# Point changes in a minibinder against a Cyclobacteriaceae four helix bundle protein

The target is a four helix bundle protein from Cyclobacteriaceae.

Target sequence: MKNIIVEKTFEFSIKILDSYFYLQSKHHYKLAEQIVKSGTSIGANVVEAQVAQSLKDFISKLEIASKEARETDYWLSLFDREELLQPFEGYCFLKSEIGEIIKILNSIIISFKRKLKTH

Starting binder sequence: SETYREFVEVLKENRTDLDVIKDYFVENEDELGSEVLSKFADLVLVAATPEGTFDEDSEDEQEALDDLIEAAEASA

Structure prediction before any mutation:
Amino acid sequence: MKNIIVEKTFEFSIKILDSYFYLQSKHHYKLAEQIVKSGTSIGANVVEAQVAQSLKDFISKLEIASKEARETDYWLSLFDREELLQPFEGYCFLKSEIGEIIKILNSIIISFKRKLKTH
Amino acid sequence: SETYREFVEVLKENRTDLDVIKDYFVENEDELGSEVLSKFADLVLVAATPEGTFDEDSEDEQEALDDLIEAAEASA
């Protein structure tokens, strides 16, 4: 099974781009901008974590990715409407995958927060 | 350095126990350089699962661990 968060967030971002063009084709330009900005930032921050200069920076980048993922999950839930993303062929993938991404990111962050305390 | 040599031993002795590897890295972060940090980050990102456990038996995890060992050996 492939659970590599880098690949998952990249594939997620590709489908987010598809949702952006879909919403634009329905003339929902400002809503499309909201979801594409937060949705593609997830993977960008995961990639930044790969080249972090310190362990603190590594966790900080993943915290940003987690924040963007929760925002994207919010938009995906809000856009579950016939006039928005409900008919979009990739919607179910996006909604399921964002949940997995959030779980993976949080599991890493929580693990390191406990270990970074003194003692 | 001795820290890198000790880290190599920890990595080789604990290929299926990522928590031990994590604990060593956290404890010795100041003495391990950015190349080793980069490979460690790759290992963590590859191994993490949605269930909050690390997938310690995957081929991808063992490959990432081998890369980390190689980087640590090069710095030892």
């Amino acid at each position: 099974m492939k659970n590599i968060i880098v690949e998952k967030t990249f594939e997620f971002s590709i489908k987010i781009l598809d949702s952006y063009f879909y919403l634009q084709s329905k003339h929902h330009y400002k809503l499309a901008e909201q979801i594409v900005k937060s949705g593609t930032s997830i993977g960008a921050n995961v990639v930044e974590a790969q080249v972090a200069q310190s362990l603190k920076d590594f966790i900080s980048k993943l915290e940003i990715a987690s924040k963007e993922a929760r925002e994207t999950d919010y938009w995906l839930s809000l856009f579950d409407r016939e006039e928005l993303l409900q008919p979009f062929e990739g919607y179910c993938f996006l909604k399921s995958e964002i949940g997995e991404i959030i779980k993976i990111l949080n599991s890493i962050i929580i693990s390191f927060k406990r270990k970074l305390k003194t003692h | 350095s001795e820290t890198y040599r000790e880290f190599v031993e920890v990595l080789k002795e604990n290929r299926t126990d990522l928590d031990v590897i994590k604990d060593y890295f956290v404890e010795n972060e100041d003495e391990l350089g950015s190349e080793v940090l980069s490979k460690f980050a790759d290992l963590v990102l590859v191994a993490a699962t949605p269930e909050g456990t690390f997938d310690e038996d995957s081929e991808d995890e063992q490959e990432a661990l081998d890369d980390l060992i190689e980087a640590a050996e090069a710095s030892a």

All structures and outcomes here are computed from predicted interfaces, and none is measured.

## 1. F54S

The starting design is our first template. Its F54 lies in a loop, with no consistent contact to the target, and becomes a small, polar serine. In silico, the mutant's affinity falls far below the template's.

No reliable placement on the target emerges. Lost contacts cannot explain this, though the ring may help hold the binder's own loop in shape.

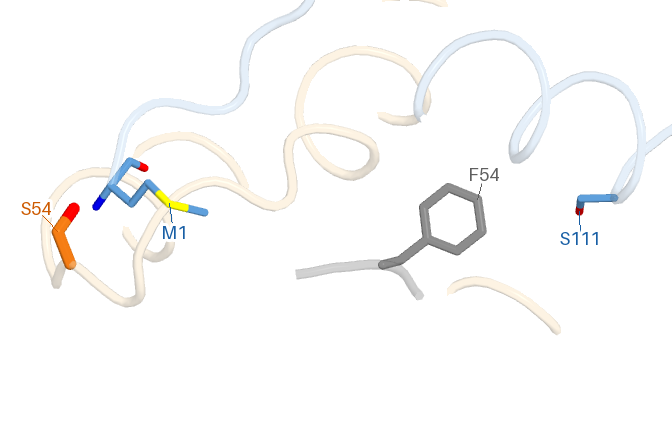
F54S overlaid on the template's pose, with the old side chain in gray, the new one in orange, and target residues M1 and S111 in blue. Each close-up shows one of several predicted models, with close polar atoms joined by dashes; the discussion ignores those that don't recur across predictions.

## 2. V44K

V44, on binder helix 3, nestles against the target's F58, I108 and F112. Here it becomes lysine. The predicted binding outlook is strongly negative.

The mutant has no well-defined binding mode. The valine's partners are all hydrophobic, so the likely problem is burying a charge where nothing can compensate for the water it gives up.

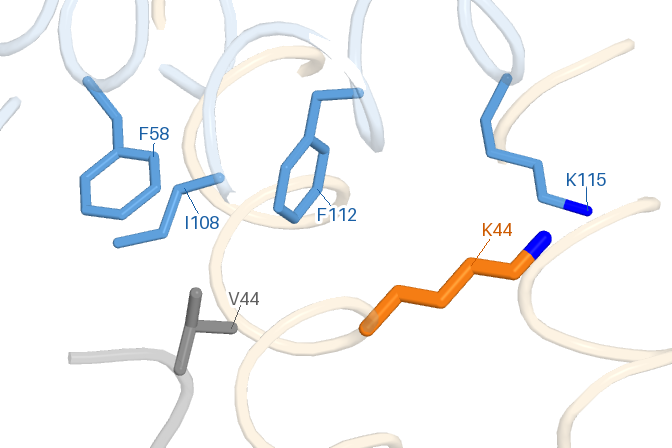
V44K on the template's pose, with target residues F58, I108, F112 and K115.

## 3. L45R

Next along helix 3, L45 rests on the target's I5, Q50, F58 and L62. Where arginine replaces it, the binder's computed affinity drops steeply.

Again the complex cannot be modelled with confidence. This leucine shares target F58 with binder V44, and the pair probably forms one nonpolar core with little tolerance for a bulky, charged group.

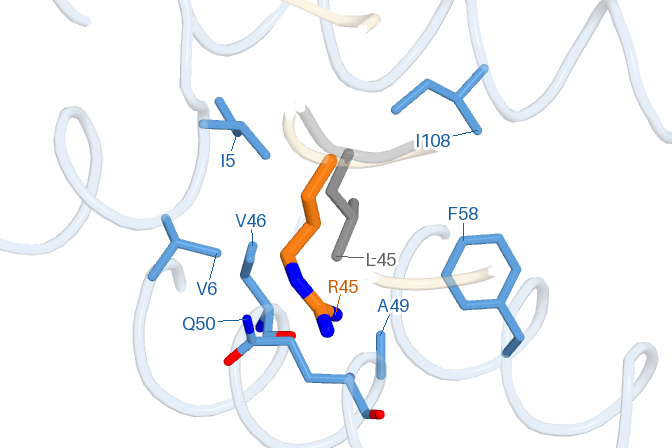
L45R on the template's pose, among target residues including I5, Q50, F58 and I108.

## 4. L37R

L37 sits earlier in binder helix 3, against the target's loop residues Q53 and S54, and it too is changed to arginine. Think of L37R as a downgrade to predicted binding.

The binder adopts a different pose, in which R37 has no lasting partner on the target. Although the target loop is polar, the leucine seems to offer it a nonpolar surface that helps seat the helix.

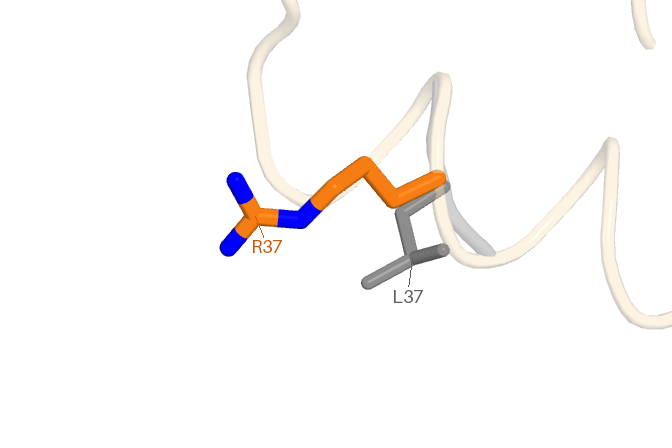
L37R with the template laid onto the mutant's pose, and no target residue near enough to draw.

## 5. L37H

The same leucine, beside target Q53 and S54, now becomes histidine, a compact polar ring. On evaluation, this mutant is predicted to bind far more weakly than the template.

It finds no convincing position on the target. Histidine is mostly uncharged, so the fault it shares with arginine may be polarity. The starting design remains the template.

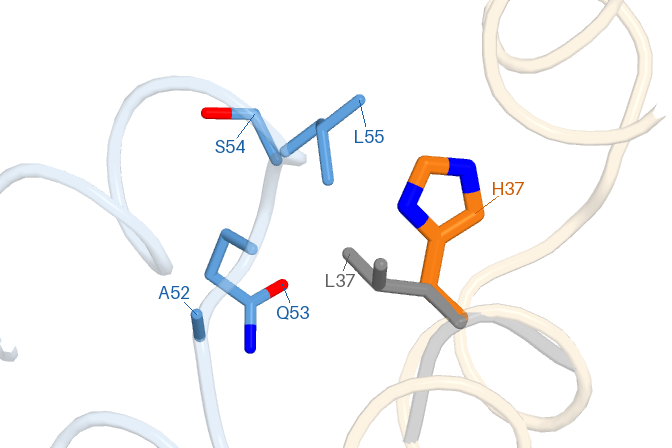
L37H overlaid on the template's pose, beside target residues A52, Q53, S54 and L55.

## 6. D23A

On binder helix 2, D23 leans on the target's K115 and forms a salt bridge with it. Alanine removes the carboxylate. Following this change, the target is expected to be bound less well than by the template.

A23 does not keep hold of the target, and distant contacts go too: binder V44 leaves target I108, binder P50 leaves target E100, and the backbone of binder T49 loses its hydrogen bond to target S107. The salt bridge may therefore help set the angle of the whole binder.

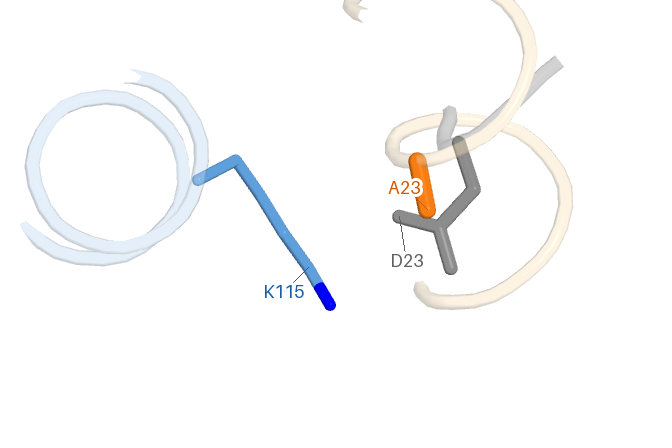
D23A with the target's K115.

## 7. A41K

A41, on binder helix 3, touches the target's F58. Lysine replaces its methyl group with a long chain ending in an amine. In silico, affinity improves greatly over the template, and this mutant becomes the new template.

K41 still lies against F58 and also hydrogen bonds to the target backbone at Q50 and A52. On binder helix 2, D19 gains a salt bridge to target K115, K22 settles against that same lysine, and F25 meets target L55. Binder D42 gives up its hydrogen bond to target Q50. The larger side chain probably fills space that alanine left open, at a spot where backbone carbonyls can accommodate its charge.

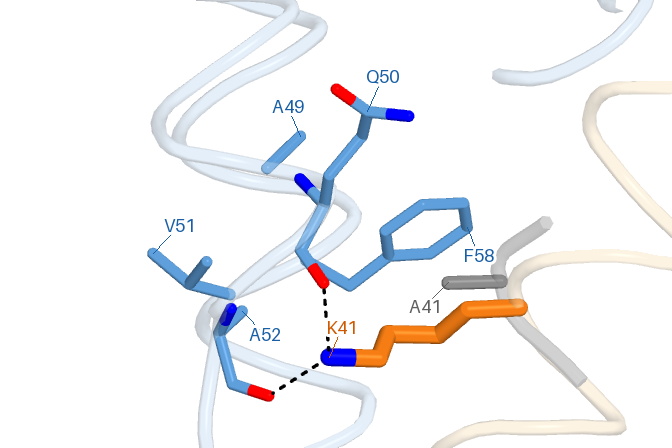
A41K with target residues A49, Q50, V51, A52 and F58.

## 8. E63V

E63, on binder helix 4, only grazes the target's M1. It becomes valine, which is uncharged and branched close to the backbone. The computed outlook for binding is about neutral, and the change is not carried forward.

V63 has no persistent target contact. The glutamate's brush with M1 apparently contributes little, and valine brings no net benefit in its place.

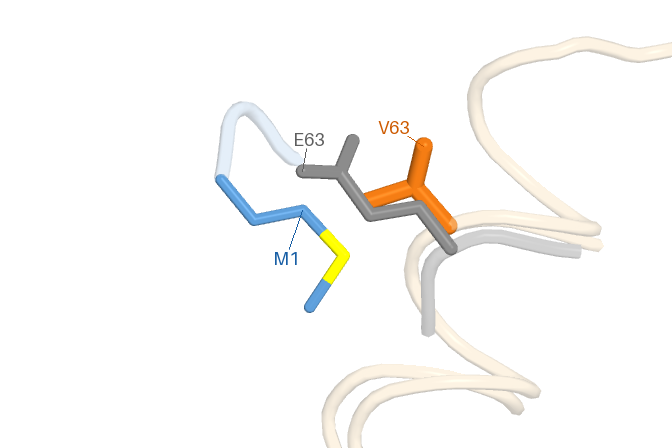
E63V with the target's M1.

## 9. A48M

A48 lies in the loop after binder helix 3 and sits on the target's I108. Where it is lengthened to methionine, predicted affinity slips.

M48 spreads across target I104, S107 and I108. Meanwhile binder D19 and K22 lose their contacts with target K115, and binder F25 loses target L55. The extra bulk plausibly acts as a wedge, gaining local contact at the expense of helix 2.

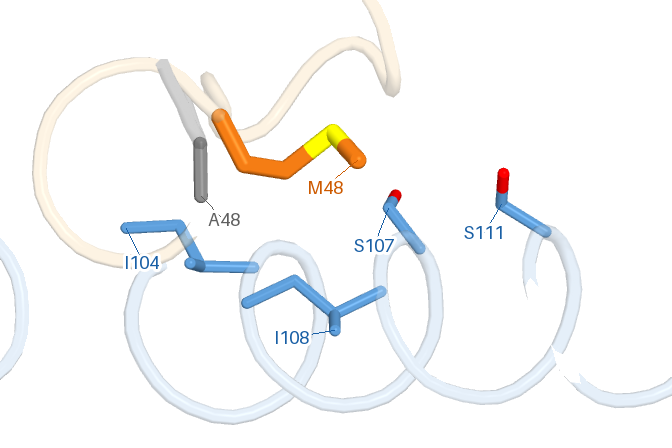
A48M with target residues I104, S107, I108 and S111.

## 10. E27L

E27, on binder helix 2, makes only glancing contact with the target's last residue, H119, and is changed to leucine. This amounts to a large downgrade in modelled binding.

L27 does settle against H119, while binder P50 loses touch with target K103. These small shifts do not explain so large a decline.

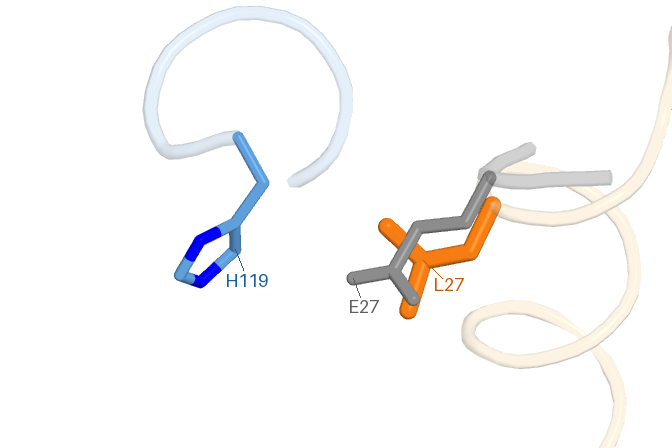
E27L with the target's H119.

## 11. E29F

Further along binder helix 2, E29 lies against the target's L55 and hydrogen bonds to its backbone. Phenylalanine takes its place. Once evaluated, the mutant is predicted to bind much more weakly than the template.

No dependable model of the complex results. A ring could in principle pack on leucine, but it cannot replace the carboxylate's hydrogen bond, which likely pins down this edge of the interface.

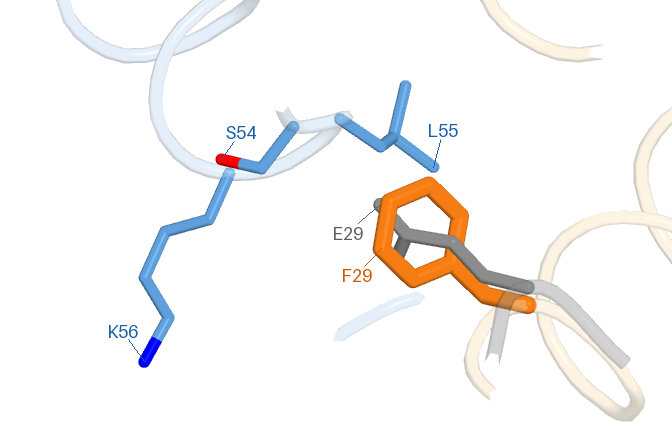
E29F on the template's pose, with target residues S54, L55 and K56.

## 12. D23Y

Binder D23, the salt-bridge partner of target K115, now becomes a large, neutral tyrosine. After this change, the target is predicted to be held far less well than by the template.

Y23 rests on target L116 instead. Binder D19 also loses its salt bridge to K115, and binder K22 shifts its packing from K115 to target S111. Removing the acid seems to undo the wider arrangement around that lysine, and the new aromatic contact does not compensate.

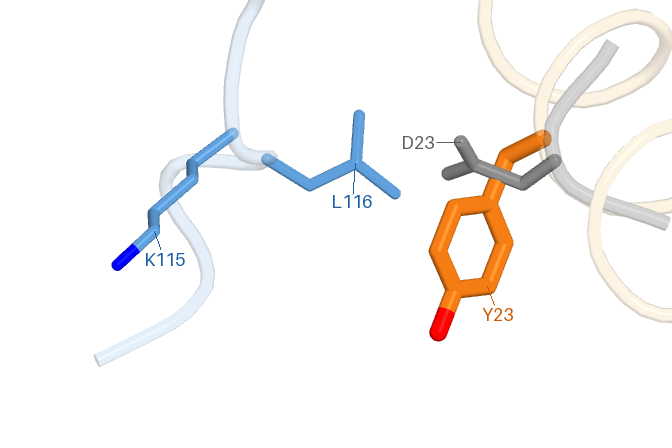
D23Y with target residues K115 and L116.

## 13. L37F

Binder L37, lying on target Q53 and S54, is changed to phenylalanine. In silico, affinity is on par with the template, which keeps its leucine.

F37 retains those contacts and extends to target L55, which binder F25 no longer touches. Binder K41 adds packing on target Q50. Taken with the arginine and histidine mutants, this suggests that position 37 needs hydrophobic character but allows some latitude in size.

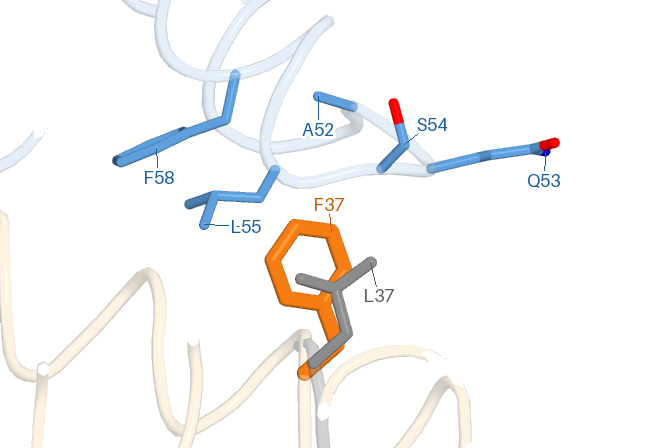
L37F with target residues A52, Q53, S54, L55 and F58.

## 14. E63A

Back on binder helix 4, E63, with its faint contact to target M1, is trimmed to alanine. The predicted binding outlook is positive, and the template now carries both A41K and E63A.

A63 itself has no regular target partner. However, binder F54 now lies against target S107, I108 and S111, while binder P50 leaves target K103. The benefit looks indirect. Removing the charge is not a sufficient explanation, because valine did that without gain. Alanine's small size and preference for helices may let helix 4 and the preceding loop settle more favorably.

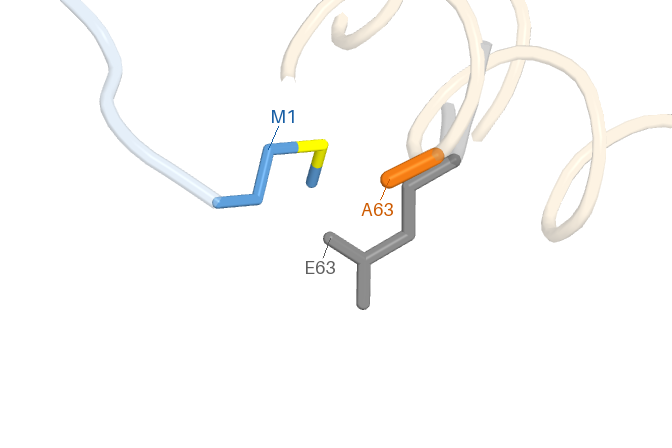
E63A with the target's M1.

## 15. D23S

In this template, binder D23 still forms its salt bridge with target K115. Serine keeps the side chain short and polar but removes the charge. Where this change is made, expected affinity declines.

S23 scarcely reaches K115, and binder F54 comes away from target S107, I108 and S111. A hydroxyl appears to be a poor substitute for the carboxylate.

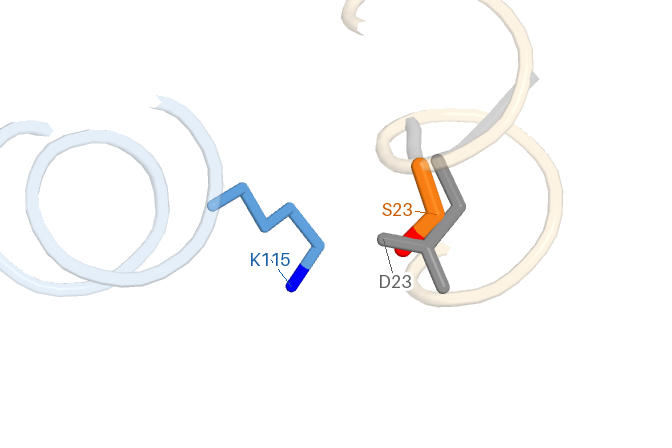
D23S with the target's K115.

## 16. D23Q

The same aspartate, paired with target K115, becomes glutamine, a longer, neutral side chain that can still hydrogen bond. Think of this one as a major downgrade to computed binding.

Q23 finds no stable partner on the target. Binder K22 and V26 both lose K115, and binder F54 loses target S107, although binder L45 picks up target Q50. Small, aromatic and polar replacements have all fallen short here, which points to the negative charge as the feature that matters.

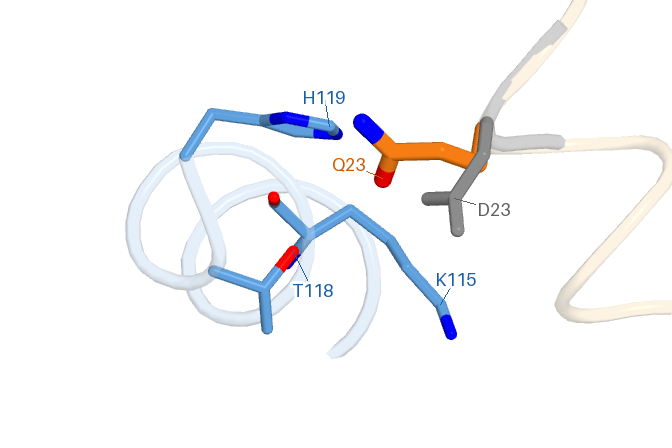
D23Q with target residues K115, T118 and H119.

## 17. K22I

K22, on binder helix 2, hydrogen bonds to the target's S111 and runs alongside its F112 and K115. Evaluated with isoleucine in this position, the binder is predicted to bind far more weakly than the template.

I22 keeps the packing but cannot make the hydrogen bond, and binder F54 loses target S107 and S111. New contacts from binder E27 to target H119, and from binder L37 and F40 to target L55, do not make up the difference. The lysine's reach and polar tip probably keep this region aligned.

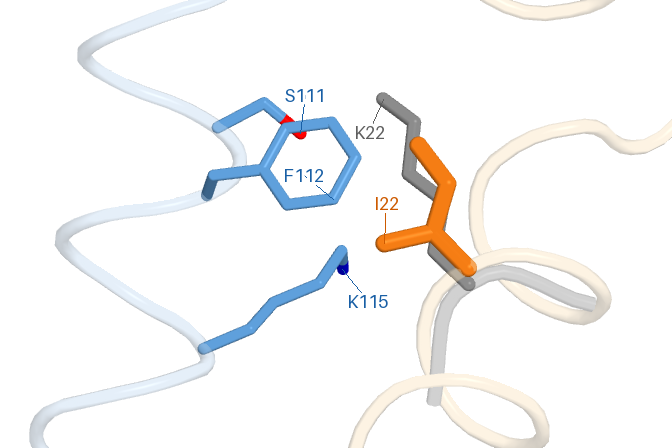
K22I with target residues S111, F112 and K115.

## 18. D17N

D17 sits in the loop before binder helix 2, without any sustained target contact, and becomes the similarly shaped but neutral asparagine. Following D17N, the target is expected to be bound about as well as by the template, which stays as it is.

N17 likewise stays clear of the target. Binder F25 loses its contact with target L55 at no evident cost. Unlike the charge at position 23, this one seems dispensable.

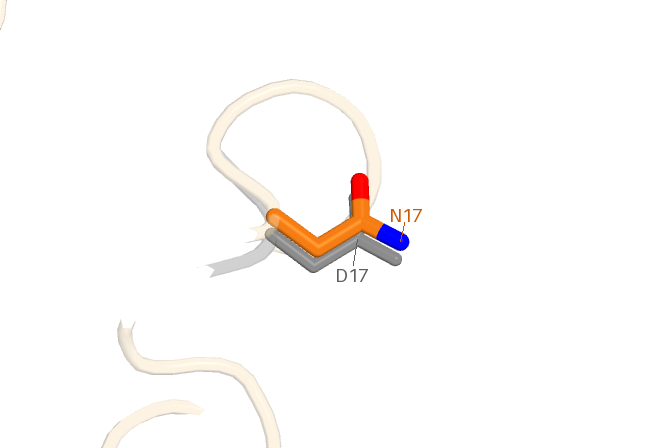
D17N, with no target residue close enough to be drawn.

## 19. K41I

Binder K41 lies on target F58 and hydrogen bonds to the backbone of target Q50 and A52. Isoleucine makes it purely hydrophobic. In silico, the mutant's affinity roughly matches the template's, and lysine is retained.

I41 packs against Q50 and F58, and binder L45 also meets Q50. The binder's V44, P50 and F54 lose the target's I108, E100 and S107, respectively. The lysine's hydrogen bonds thus appear replaceable by packing, and its advantage over alanine may come largely from filling space.

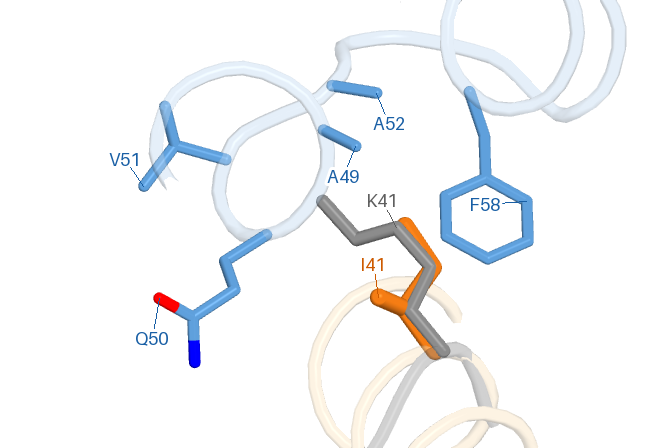
K41I with target residues A49, Q50, V51, A52 and F58.

## The final design and what the target wants

The best design overall is mutant 14, which carries A41K and E63A. It is predicted to bind far better than the starting design, and its interface is modelled with confidence.

Final binder sequence: SETYREFVEVLKENRTDLDVIKDYFVENEDELGSEVLSKFKDLVLVAATPEGTFDEDSEDEQAALDDLIEAAEASA

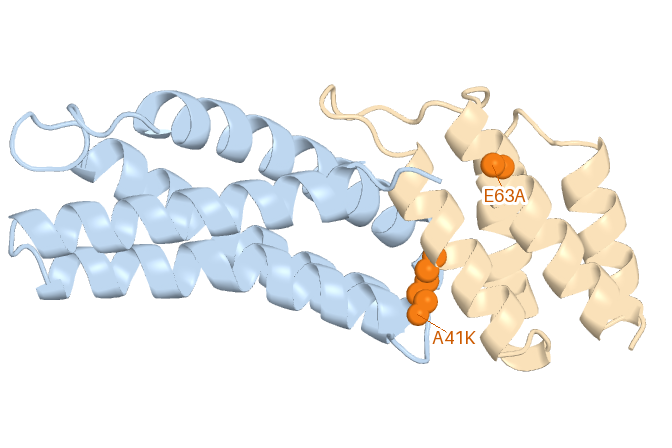
The whole final complex, with the target in pale blue, the binder in pale orange, and side chains that differ from the start as orange spheres.

The predictions favor a hydrophobic center on binder helix 3, with V44 and L45 covering the target's I5, F58, I108 and F112. Beside it, they favor leucine or phenylalanine at binder position 37, against target Q53 and S54. Binder position 41 does best with something larger than alanine, and either lysine or isoleucine can span target Q50 and F58.

Around that center, the predictions favor specific polar partners on binder helix 2: an acid at 23 for target K115, lysine at 22 for target S111, and glutamate at 29 for the backbone of target L55. Elsewhere on the binder, they prefer alanine at 48 and 63 and phenylalanine at 54, whose ring ends up against target S107, I108 and S111. Binder E27 is worth keeping too, although its contacts do not show why.

The changes to avoid, on these predictions, are positive charges at binder positions 44 and 45, polar residues at 37, extra bulk at 48, loss of the charge at 23, and hydrophobic replacements at 22, 27 or 29. Added contact at one residue is a poor guide by itself, since the modelled binder can gain it while losing its grip elsewhere.